Designing a nanobody against a bacterial nucleotidyl transferase domain protein

The target is a polymerase nucleotidyl transferase domain-containing protein from bacteria.

Target sequence: MVPRGKIRRMAERIVERFAPQKVILLGSHARGDATADSDVDFLVVMPFSGSRLNLCIEIRKVLFGFGVPKDVMVLTPEEYEAYKDQPGTIAYPAAREGQVLYAA

Starting nanobody, numbered sequentially along the chain: QVQLQESGGGLVQAGGSLRLSCAASGNIDSISYVGWYRQAPGKEREFVAGIAKGGTNYADSVKGRFTISRDNAKNTVYLQMNSLKPEDTAVYYCAAISVLEDRTYWGQGTQVTVSS

Predicted starting complex, target first:
């Protein structure tokens, strides 16, 4: 299980480098049932154009060196609002069990 | 604790410009992000622009007209507002966000009034 202080430092790094609209912790760390092997899962809400995959990679790069398993997904603000009530999307659990670590 | 002081508001004609300042003091090392927000009478406070070390972010309604910047030597964030419109009339607040503390610090606000 990754300490909450480290998770907040990772979120701070994302905020400092990308100035997003939201950073949401989700998955087992947000629910409080993380184990030693659990990933730290972030949803980053920010405007972008072009490749979602490339942006996810760029955000993962700024988290290099924290020494923890992690996953990053990105949605535009429009996508987040459109999908947060639709089961089967990442926005659905993020809106219900996610912990908002930062909102602009 | 962090204290924020806005200044630079006032009355200006449509098409004019103003520069707002947000001076920060106190224990500012933990601040991750500084944003400008505004609240018109009878409306909710809304995001205008924000700045972090690696980038800036703007509301669609102000892109191309407003520019946020920072002077680290003065611990001051600026909002340059050009091509002002009557709908930009509001009290403008700055806010400093500490992700580590999970805390937001607010200034007292400065009035901007744009006459037609």
């Amino acid at each position: 299980m990754v300490p909450r202080g480290k998770i907040r430092r990772m979120a701070e790094r994302i905020v400092e480098r990308f100035a997003p609209q939201k950073v949401i912790l989700l998955g087992s760390h947000a629910r409080g049932d993380a184990t030693a092997d659990s990933d730290v899962d972030f949803l980053v809400v920010m405007p972008f154009s072009g490749s979602r995959l490339n942006l996810c990679i760029e955000i993962r790069k700024v988290l290099f060196g924290f020494g923890v398993p992690k996953d990053v997904m990105v949605l535009t603000p429009e996508e987040y609002e459109a999908y947060k009530d639709q089961p089967g999307t990442i926005a659905y659990p993020a809106a219900r069990e996610g912990q908002v670590l930062y909102a602009a | 604790q962090v204290q924020l002081q806005e200044s630079g508001g006032g009355l200006v004609q449509a098409g004019g410009s103003l520069r707002l300042s947000c001076a920060a003091s106190g224990n500012i090392d933990s601040i991750s992000y500084v944003g400008w927000y505004r609240q018109a009478p009878g409306k909710e406070r809304e995001f205008v622009a924000g700045i972090a070390k690696g980038g800036t972010n703007y509301a669609d309604s102000v892109k191309g007209r407003f520019t946020i910047s920072r002077d680290n030597a003065k611990n001051t964030v600026y909002l340059q507002m050009n091509s002002l419109k009557p709908e930009d009339t509001a009290v403008y607040y700055c806010a400093a966000i500490s992700v580590l503390e999970d805390r937001t610090y607010w200034g007292q606000g400065t009035q901007v009034t744009v006459s037609s």

Every structure and outcome here comes from computer prediction, and none has been measured in an assay.

The first trial makes the binder replacements Ala52→Pro, Gly55→Thr and Asp102→Gly, which sharply lower predicted affinity relative to the starting design, our parent sequence. In the parent, Ala52 of CDR2 rests against the target's Glu16 and Ala19, Gly55 grazes the same area, and Asp102 of CDR3 forms a salt bridge with the target's Arg8. Proline and threonine restrict the backbone, and glycine cannot form a salt bridge. The variant has no reliable bound structure, so the responsible change is unclear.

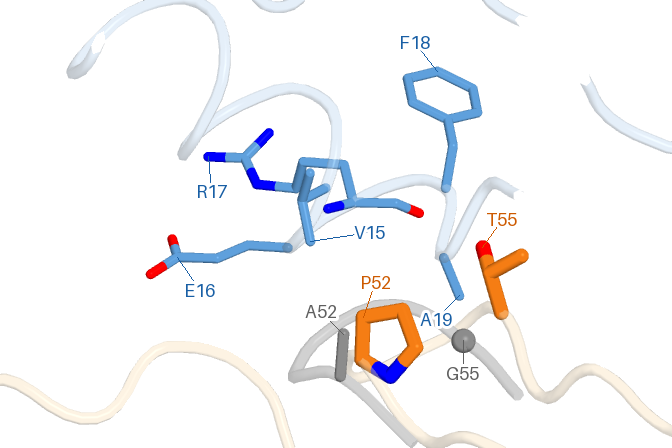
Ala52→Pro and Gly55→Thr overlaid on the parent's pose near target residues Val15 to Ala19, with old side chains gray, new ones orange and the target blue. Each close-up shows one of several predicted models, with close polar atoms joined by dashes; the discussion ignores those that don't recur across predictions.

The second trial tests Asn57→Leu and Asp102→Arg. In this binder, the pair greatly reduces predicted binding. Asn57 in CDR2 hydrogen-bonds to the backbone of the target's Ala19, which a leucine side chain cannot do, and arginine puts a positive charge opposite the target's Arg8. With no dependable complex to inspect, neither can be singled out.

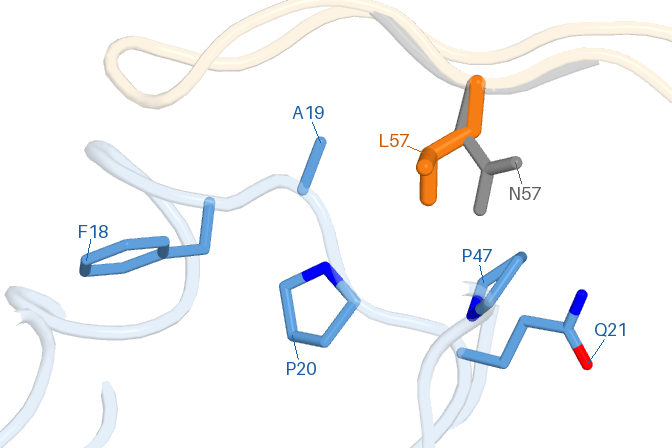
Asn57→Leu overlaid on the parent's pose, near the target's Ala19, Pro20 and Pro47.

With Gly54→Leu and Asn57→Leu in place, the third trial's predicted binding is much weaker than the parent's. Gly54 makes a backbone-to-backbone hydrogen bond with the target's Glu16, a bond that leucine could in principle keep. Asn57 again loses its polar side chain, but the placement is too uncertain to show what follows.

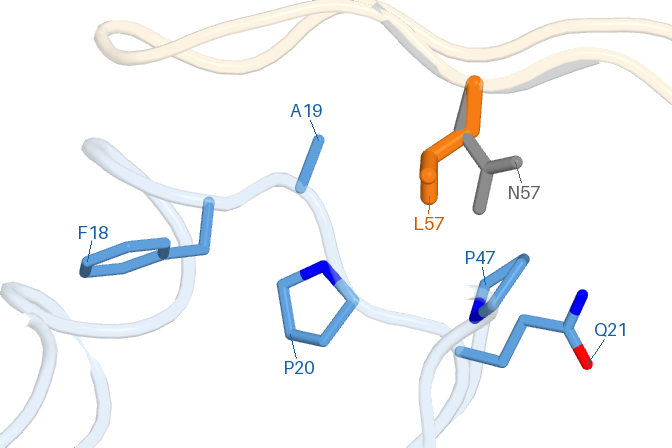
Asn57→Leu on the parent's pose, beside target residues Phe18 to Gln21 and Pro47.

The fourth trial's variant, with Gly55→Ala, Asn57→Leu and Asp102→Arg, falls far short of the parent in predicted binding. It is the second trial's design plus a methyl group near the target's Arg17 and Ala19, and that addition does not restore a credible complex.

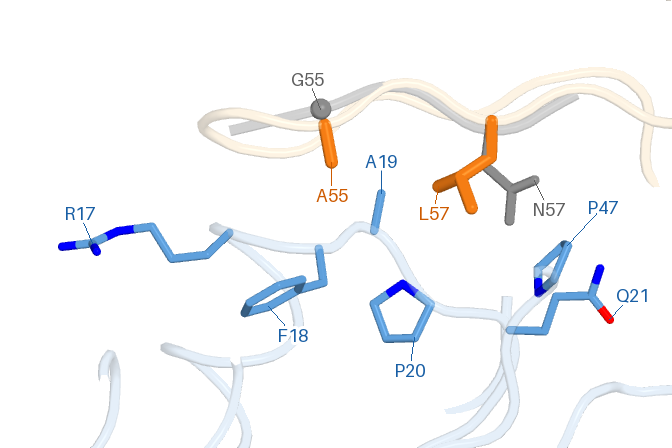
Asn57→Leu and Gly55→Ala overlaid on the parent's pose, near the target's Arg17, Phe18, Ala19 and Pro47.

With the parent as the baseline, Ser32→Asn, Ala52→Arg and Asp102→Trp in the fifth trial steeply lower predicted affinity. Ser32 of CDR1 hydrogen-bonds to the target's Glu12, and asparagine would need a different geometry to do so. Arginine may be too large for the spot Ala52 fills, while tryptophan gives up the salt bridge to the target's Arg8. No binding mode emerges clearly enough to check these ideas.

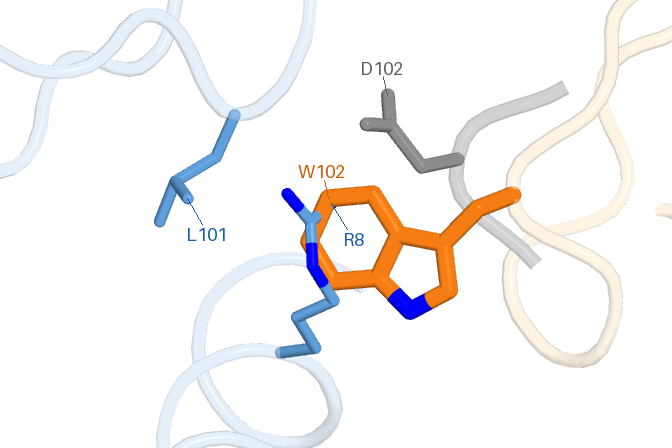
Asp102→Trp overlaid on the parent's pose, beside the target's Arg8 and Leu101.

In the sixth trial, Asn57→Leu, Val99→Asn and Asp102→Phe strongly reduce modelled binding. Val99 in CDR3 nestles among the target's Ala11, Glu12, Val15 and Tyr102, and its backbone hydrogen-bonds to Arg8. A polar amide plausibly suits this largely greasy patch poorly, though the other replacements also remove polar interactions and the variant cannot be placed reliably.

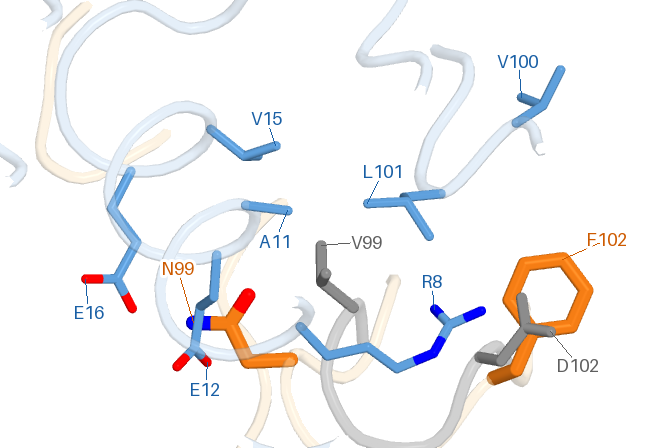
Val99→Asn and Asp102→Phe overlaid on the parent's pose, near the target's Arg8, Ala11, Glu12 and Val15.

With Tyr33→Phe and Asn57→Leu in the seventh trial, predicted binding is far weaker than the parent's. Tyr33 of CDR1 lies across the target's Val15, Ala19, Tyr102 and Ala104. Phenylalanine keeps the ring and drops only the hydroxyl, while leucine gives up Asn57's bond to the target's Ala19. The prediction settles on no trustworthy arrangement, leaving the cause open.

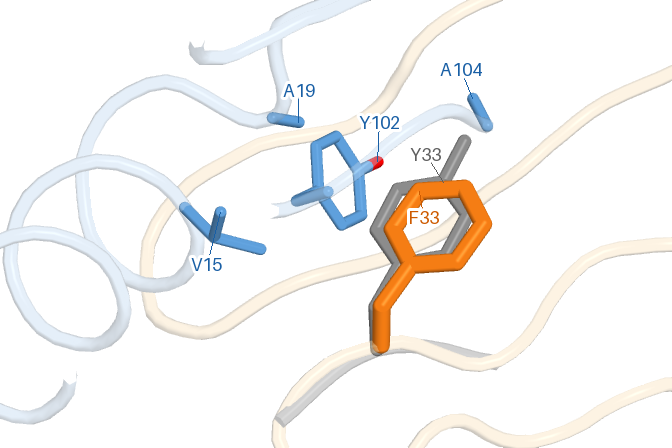
Tyr33→Phe overlaid on the parent's pose, among the target's Val15, Ala19, Tyr102 and Ala104.

The eighth trial's Ser32→Gly and Ala52→Val variant badly underperforms the parent in predicted binding. Glycine removes the hydroxyl that reaches the target's Glu12, and branched valine may crowd the target's Glu16 and Ala19. Either could matter, and there is no firm structure to decide between them.

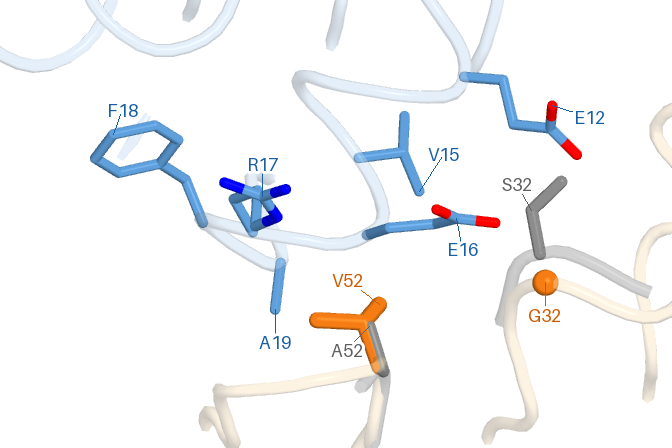
Ala52→Val and Ser32→Gly overlaid on the parent's pose, along the target's Glu12, Glu16 and Ala19.

The ninth trial combines Gly54→Leu, Gly55→Ala and Asp102→Arg, which greatly raise predicted affinity over the parent. Leu54 keeps the backbone bond to the target's Glu16 and adds contact with Arg17. Where Gly55 only brushed the surface, Ala55 sits against the target's Phe18 and Ala19. Arg102 still touches the target's Arg8, but like charges replace the salt bridge, and Val99 loses its backbone bond to that residue.

The likeliest reading is that fuller nonpolar contact at the end of the target's helix outweighs those losses, though no replacement is isolated. Each appeared earlier in an unsuccessful variant alongside Leu57, so the combination matters. All three carry forward as the new parent sequence.

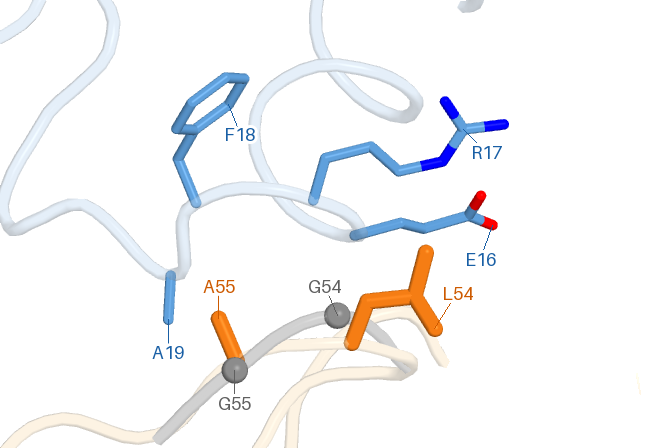
Gly55→Ala and Gly54→Leu beside the target's Glu16, Arg17, Phe18 and Ala19.

In the tenth trial, Leu54→Gly and Val99→Phe greatly reduce predicted binding. Reverting to glycine removes the side chain that meets the target's Arg17. Phenylalanine is hydrophobic like valine but may be too bulky for the patch around the target's Ala11 and Val15. This remains an inference, since the variant lacks a convincing pose.

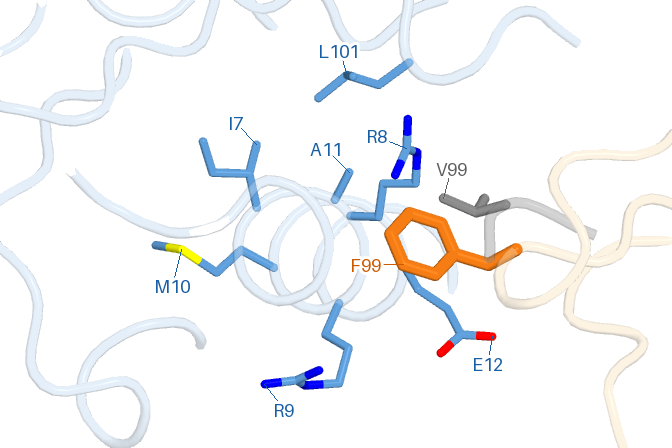
Val99→Phe overlaid on the parent's pose, near the target's Arg8, Ala11, Glu12 and Leu101.

With Ser30→Leu, Ser32→Gly and Asn57→Lys in place, the eleventh trial's predicted binding is much weaker than the parent's. Ser30 in CDR1 only skims the target's Glu12, whereas Ser32 hydrogen-bonds to it. Asn57 touches and hydrogen-bonds to the target's Ala19, a fit that long, charged lysine may not reproduce. The complex is too uncertain to apportion the loss.

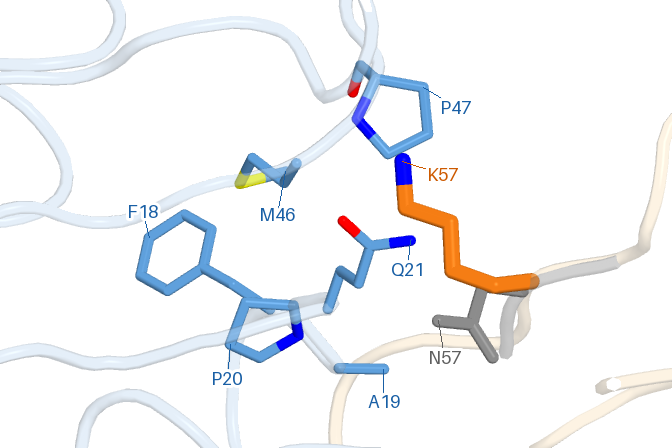
Asn57→Lys overlaid on the parent's pose, near the target's Ala19, Met46 and Pro47.

The twelfth trial's variant carries Ser32→Ala, Leu54→Arg and Arg102→Leu, and trails the parent widely in predicted binding. Leucine would relieve the charge repulsion with the target's Arg8, but Arg54 would introduce another beside the target's Arg17, and Ala32 cannot offer a hydroxyl to the target's Glu12. No reliable structure shows which effect dominates.

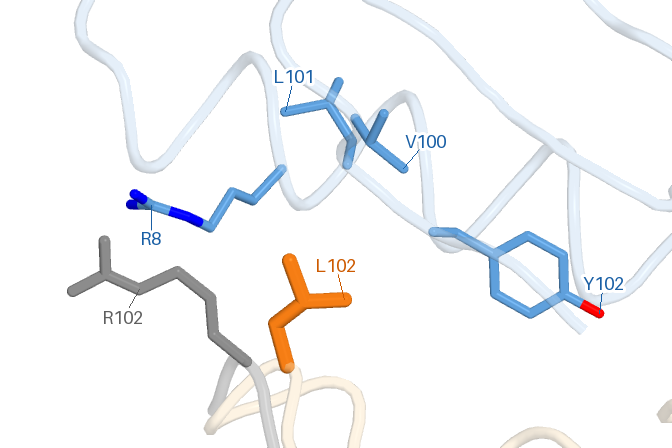
Arg102→Leu overlaid on the parent's pose, beside the target's Arg8, Leu101 and Tyr102.

Against the parent, Tyr33→Trp and Ile97→Val in the thirteenth trial sharply lower predicted affinity. Tyr33 and CDR3's Ile97 both contact the target's Tyr102 and Ala104, at the end of its chain. Enlarging one and shortening the other may spoil a shared fit, although the new contacts cannot be read with confidence.

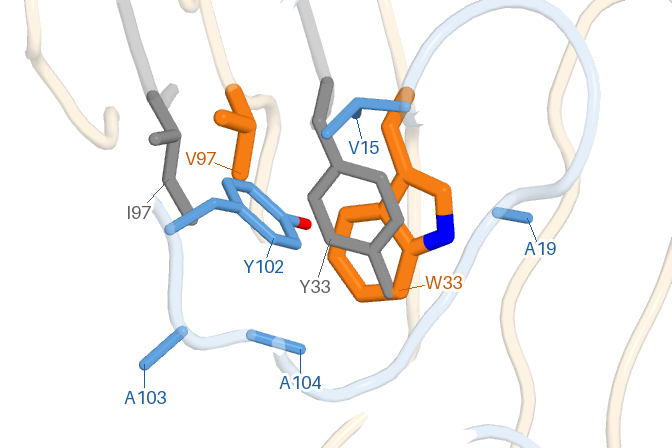
Tyr33→Trp and Ile97→Val near the target's Val15, Ala19, Tyr102 and Ala104.

In the fourteenth trial, Ser32→Lys and Thr56→Ser strongly reduce modelled binding, and the pose becomes unreliable. Thr56 in CDR2 has only glancing contact with the target's Ala19, so suspicion falls more on position 32. Lysine complements the charge of the target's Glu12, but may be too long to substitute for serine's short hydrogen bond.

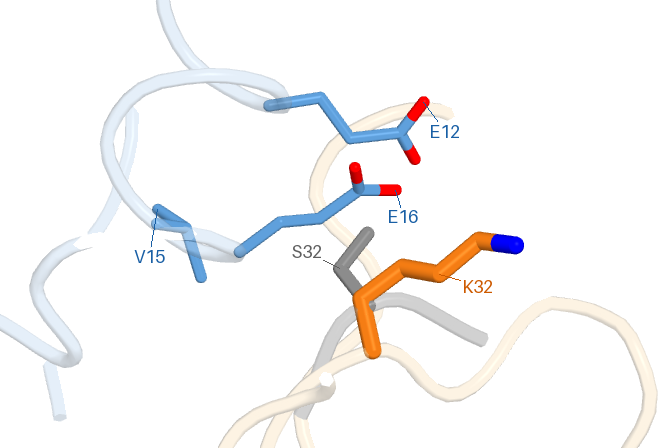
Ser32→Lys near the target's Glu12, Val15 and Glu16.

With Leu54→Ile and Ala55→Gly, the fifteenth trial's predicted binding is far weaker than the parent's. Isoleucine moves the side chain's branch closer to the backbone that bonds to the target's Glu16. Glycine removes the methyl against the target's Phe18 and Ala19 and makes the loop more flexible. These small changes leave no well-defined complex to explain the drop.

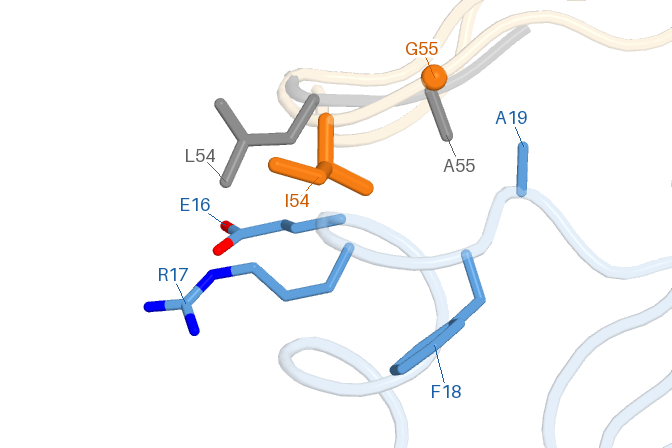
Leu54→Ile and Ala55→Gly overlaid on the parent's pose, beside target residues Glu16 to Ala19.

The sixteenth trial's Tyr33→Leu and Leu54→Ile variant underperforms the parent in predicted binding. Leu33 keeps the target's Val15, Ala19 and Tyr102 but no longer reaches Ala104. Ile54 retains the backbone bond to the target's Glu16 and touches both Glu16 and Arg17. Nearby, Ala55 loses the target's Ala19 while Asn57 gains Pro47. The shorter reach at position 33 and the altered CDR2 contacts may both contribute. Since Ile54 can sit in this interface, losing Ala55 probably played a part in the previous trial.

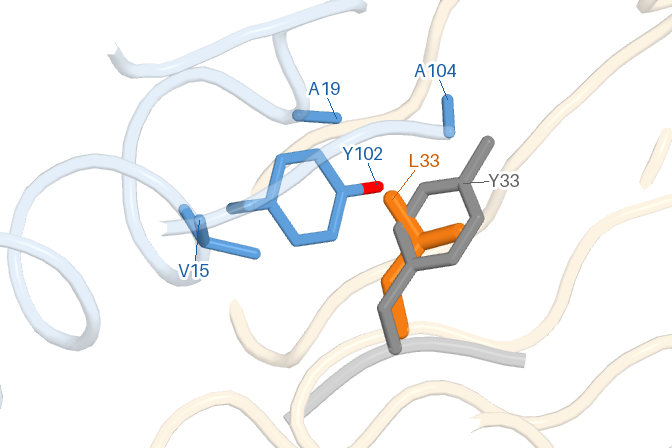
Tyr33→Leu among the target's Val15, Ala19, Tyr102 and Ala104.

The seventeenth trial applies Tyr33→Phe and Asn57→Leu to the current parent, and the pair raises predicted affinity. Phe33 keeps the target's Tyr102 and Ala104 while letting go of Val15 and Ala19. Leu57 trades the hydrogen bond and contact with the target's Ala19 for contact with Pro47, whose nonpolar ring is a natural partner for leucine.

The same pair fared very poorly in the seventh trial, before Leu54, Ala55 and Arg102 were present. One possibility is that the better-seated CDR2 makes Asn57's hydrogen bond dispensable. Neither replacement can take the credit alone, and both join the parent sequence.

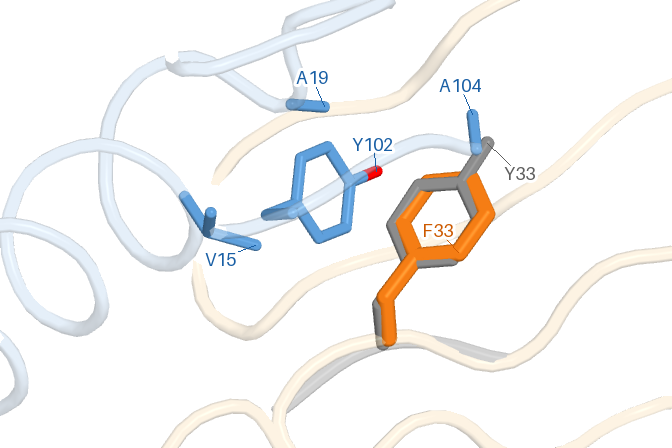
Tyr33→Phe with the target's Val15, Ala19, Tyr102 and Ala104.

In the eighteenth trial, Phe33→Ile and Lys53→Arg greatly reduce predicted binding. Ile33 touches the target's Val15, Ala19 and Tyr102 but misses Ala104, and Ile97 loses Ala104 too. In CDR2, where Lys53 simply leaned on the target's Glu16, Arg53 makes a salt bridge and a backbone hydrogen bond, but also comes close to the target's positive Arg17. That repulsion, or the poorer coverage of Ala104, may outweigh the new bonds.

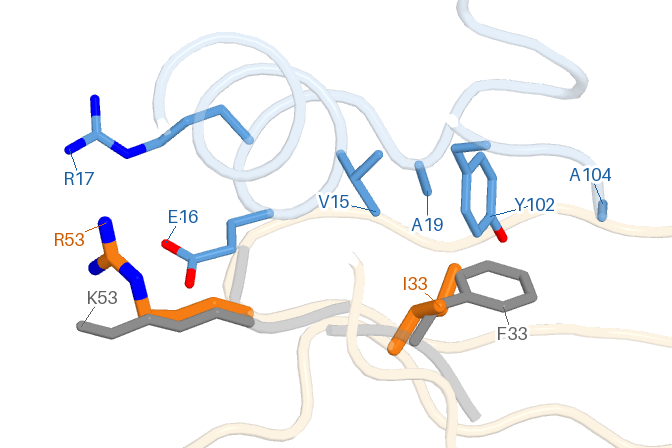
Phe33→Ile and Lys53→Arg near the target's Glu16, Arg17, Tyr102 and Ala104.

With Phe33→Ile and Val99→Tyr in place, the nineteenth trial's predicted binding is much weaker than the parent's. The ring that contacts the target's Tyr102 and Ala104 is gone, and a large one is added where valine fits among the target's Ala11, Glu12, Val15 and Tyr102. Crowding would agree with the earlier Phe99 variant, but no dependable pose confirms it.

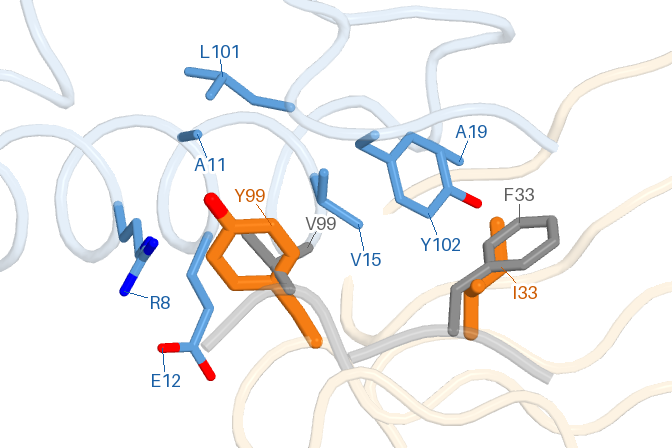
Val99→Tyr and Phe33→Ile overlaid on the parent's pose, near the target's Ala11, Glu12, Val15 and Tyr102.

The best design overall comes from the seventeenth trial and carries Tyr33→Phe, Gly54→Leu, Gly55→Ala, Asn57→Leu and Asp102→Arg. Its interface is confidently modelled, and its predicted binding is far stronger than the starting nanobody's.

Final sequence: QVQLQESGGGLVQAGGSLRLSCAASGNIDSISFVGWYRQAPGKEREFVAGIAKLATLYADSVKGRFTISRDNAKNTVYLQMNSLKPEDTAVYYCAAISVLERRTYWGQGTQVTVSS

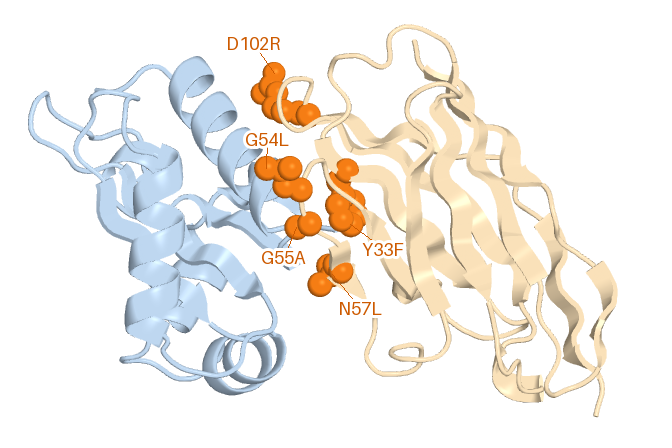
The whole final complex, with the target pale blue, the binder pale orange and side chains that differ from the start as orange spheres.

The predictions favor a binder that covers the target's helix from Arg8 to Phe18, and its nearby chain end, with closely fitted and mostly nonpolar side chains. Along the helix, that means a small hydroxyl at binder position 32 for the target's Glu12, a compact valine at 99, and Leu100 against the target's Arg8, Arg9 and Glu12. At the helix's end, they favor alanine at binder positions 52 and 55, with leucine at 54 touching the target's Arg17 and bonding through its backbone to Glu16. Leucine at 57, facing the target's Pro47, is favored only in the design that already has Leu54, Ala55 and Arg102. At the chain end, the binder's Phe33 and Ile97 cover the target's Tyr102 and Ala104, with framework Tyr37 and Phe47 also meeting Ala104.

The predictions disfavor variants that replace the binder's Ser32, enlarge Ala52, put a polar or aromatic residue at 99, or use tryptophan or an aliphatic residue at 33, although each such change was tested alongside others. Charge pairing alone is a poor guide, since the best design tolerates its Arg102 near the target's Arg8, while a variant that gains a salt bridge to the target's Glu16 is predicted to bind much more weakly.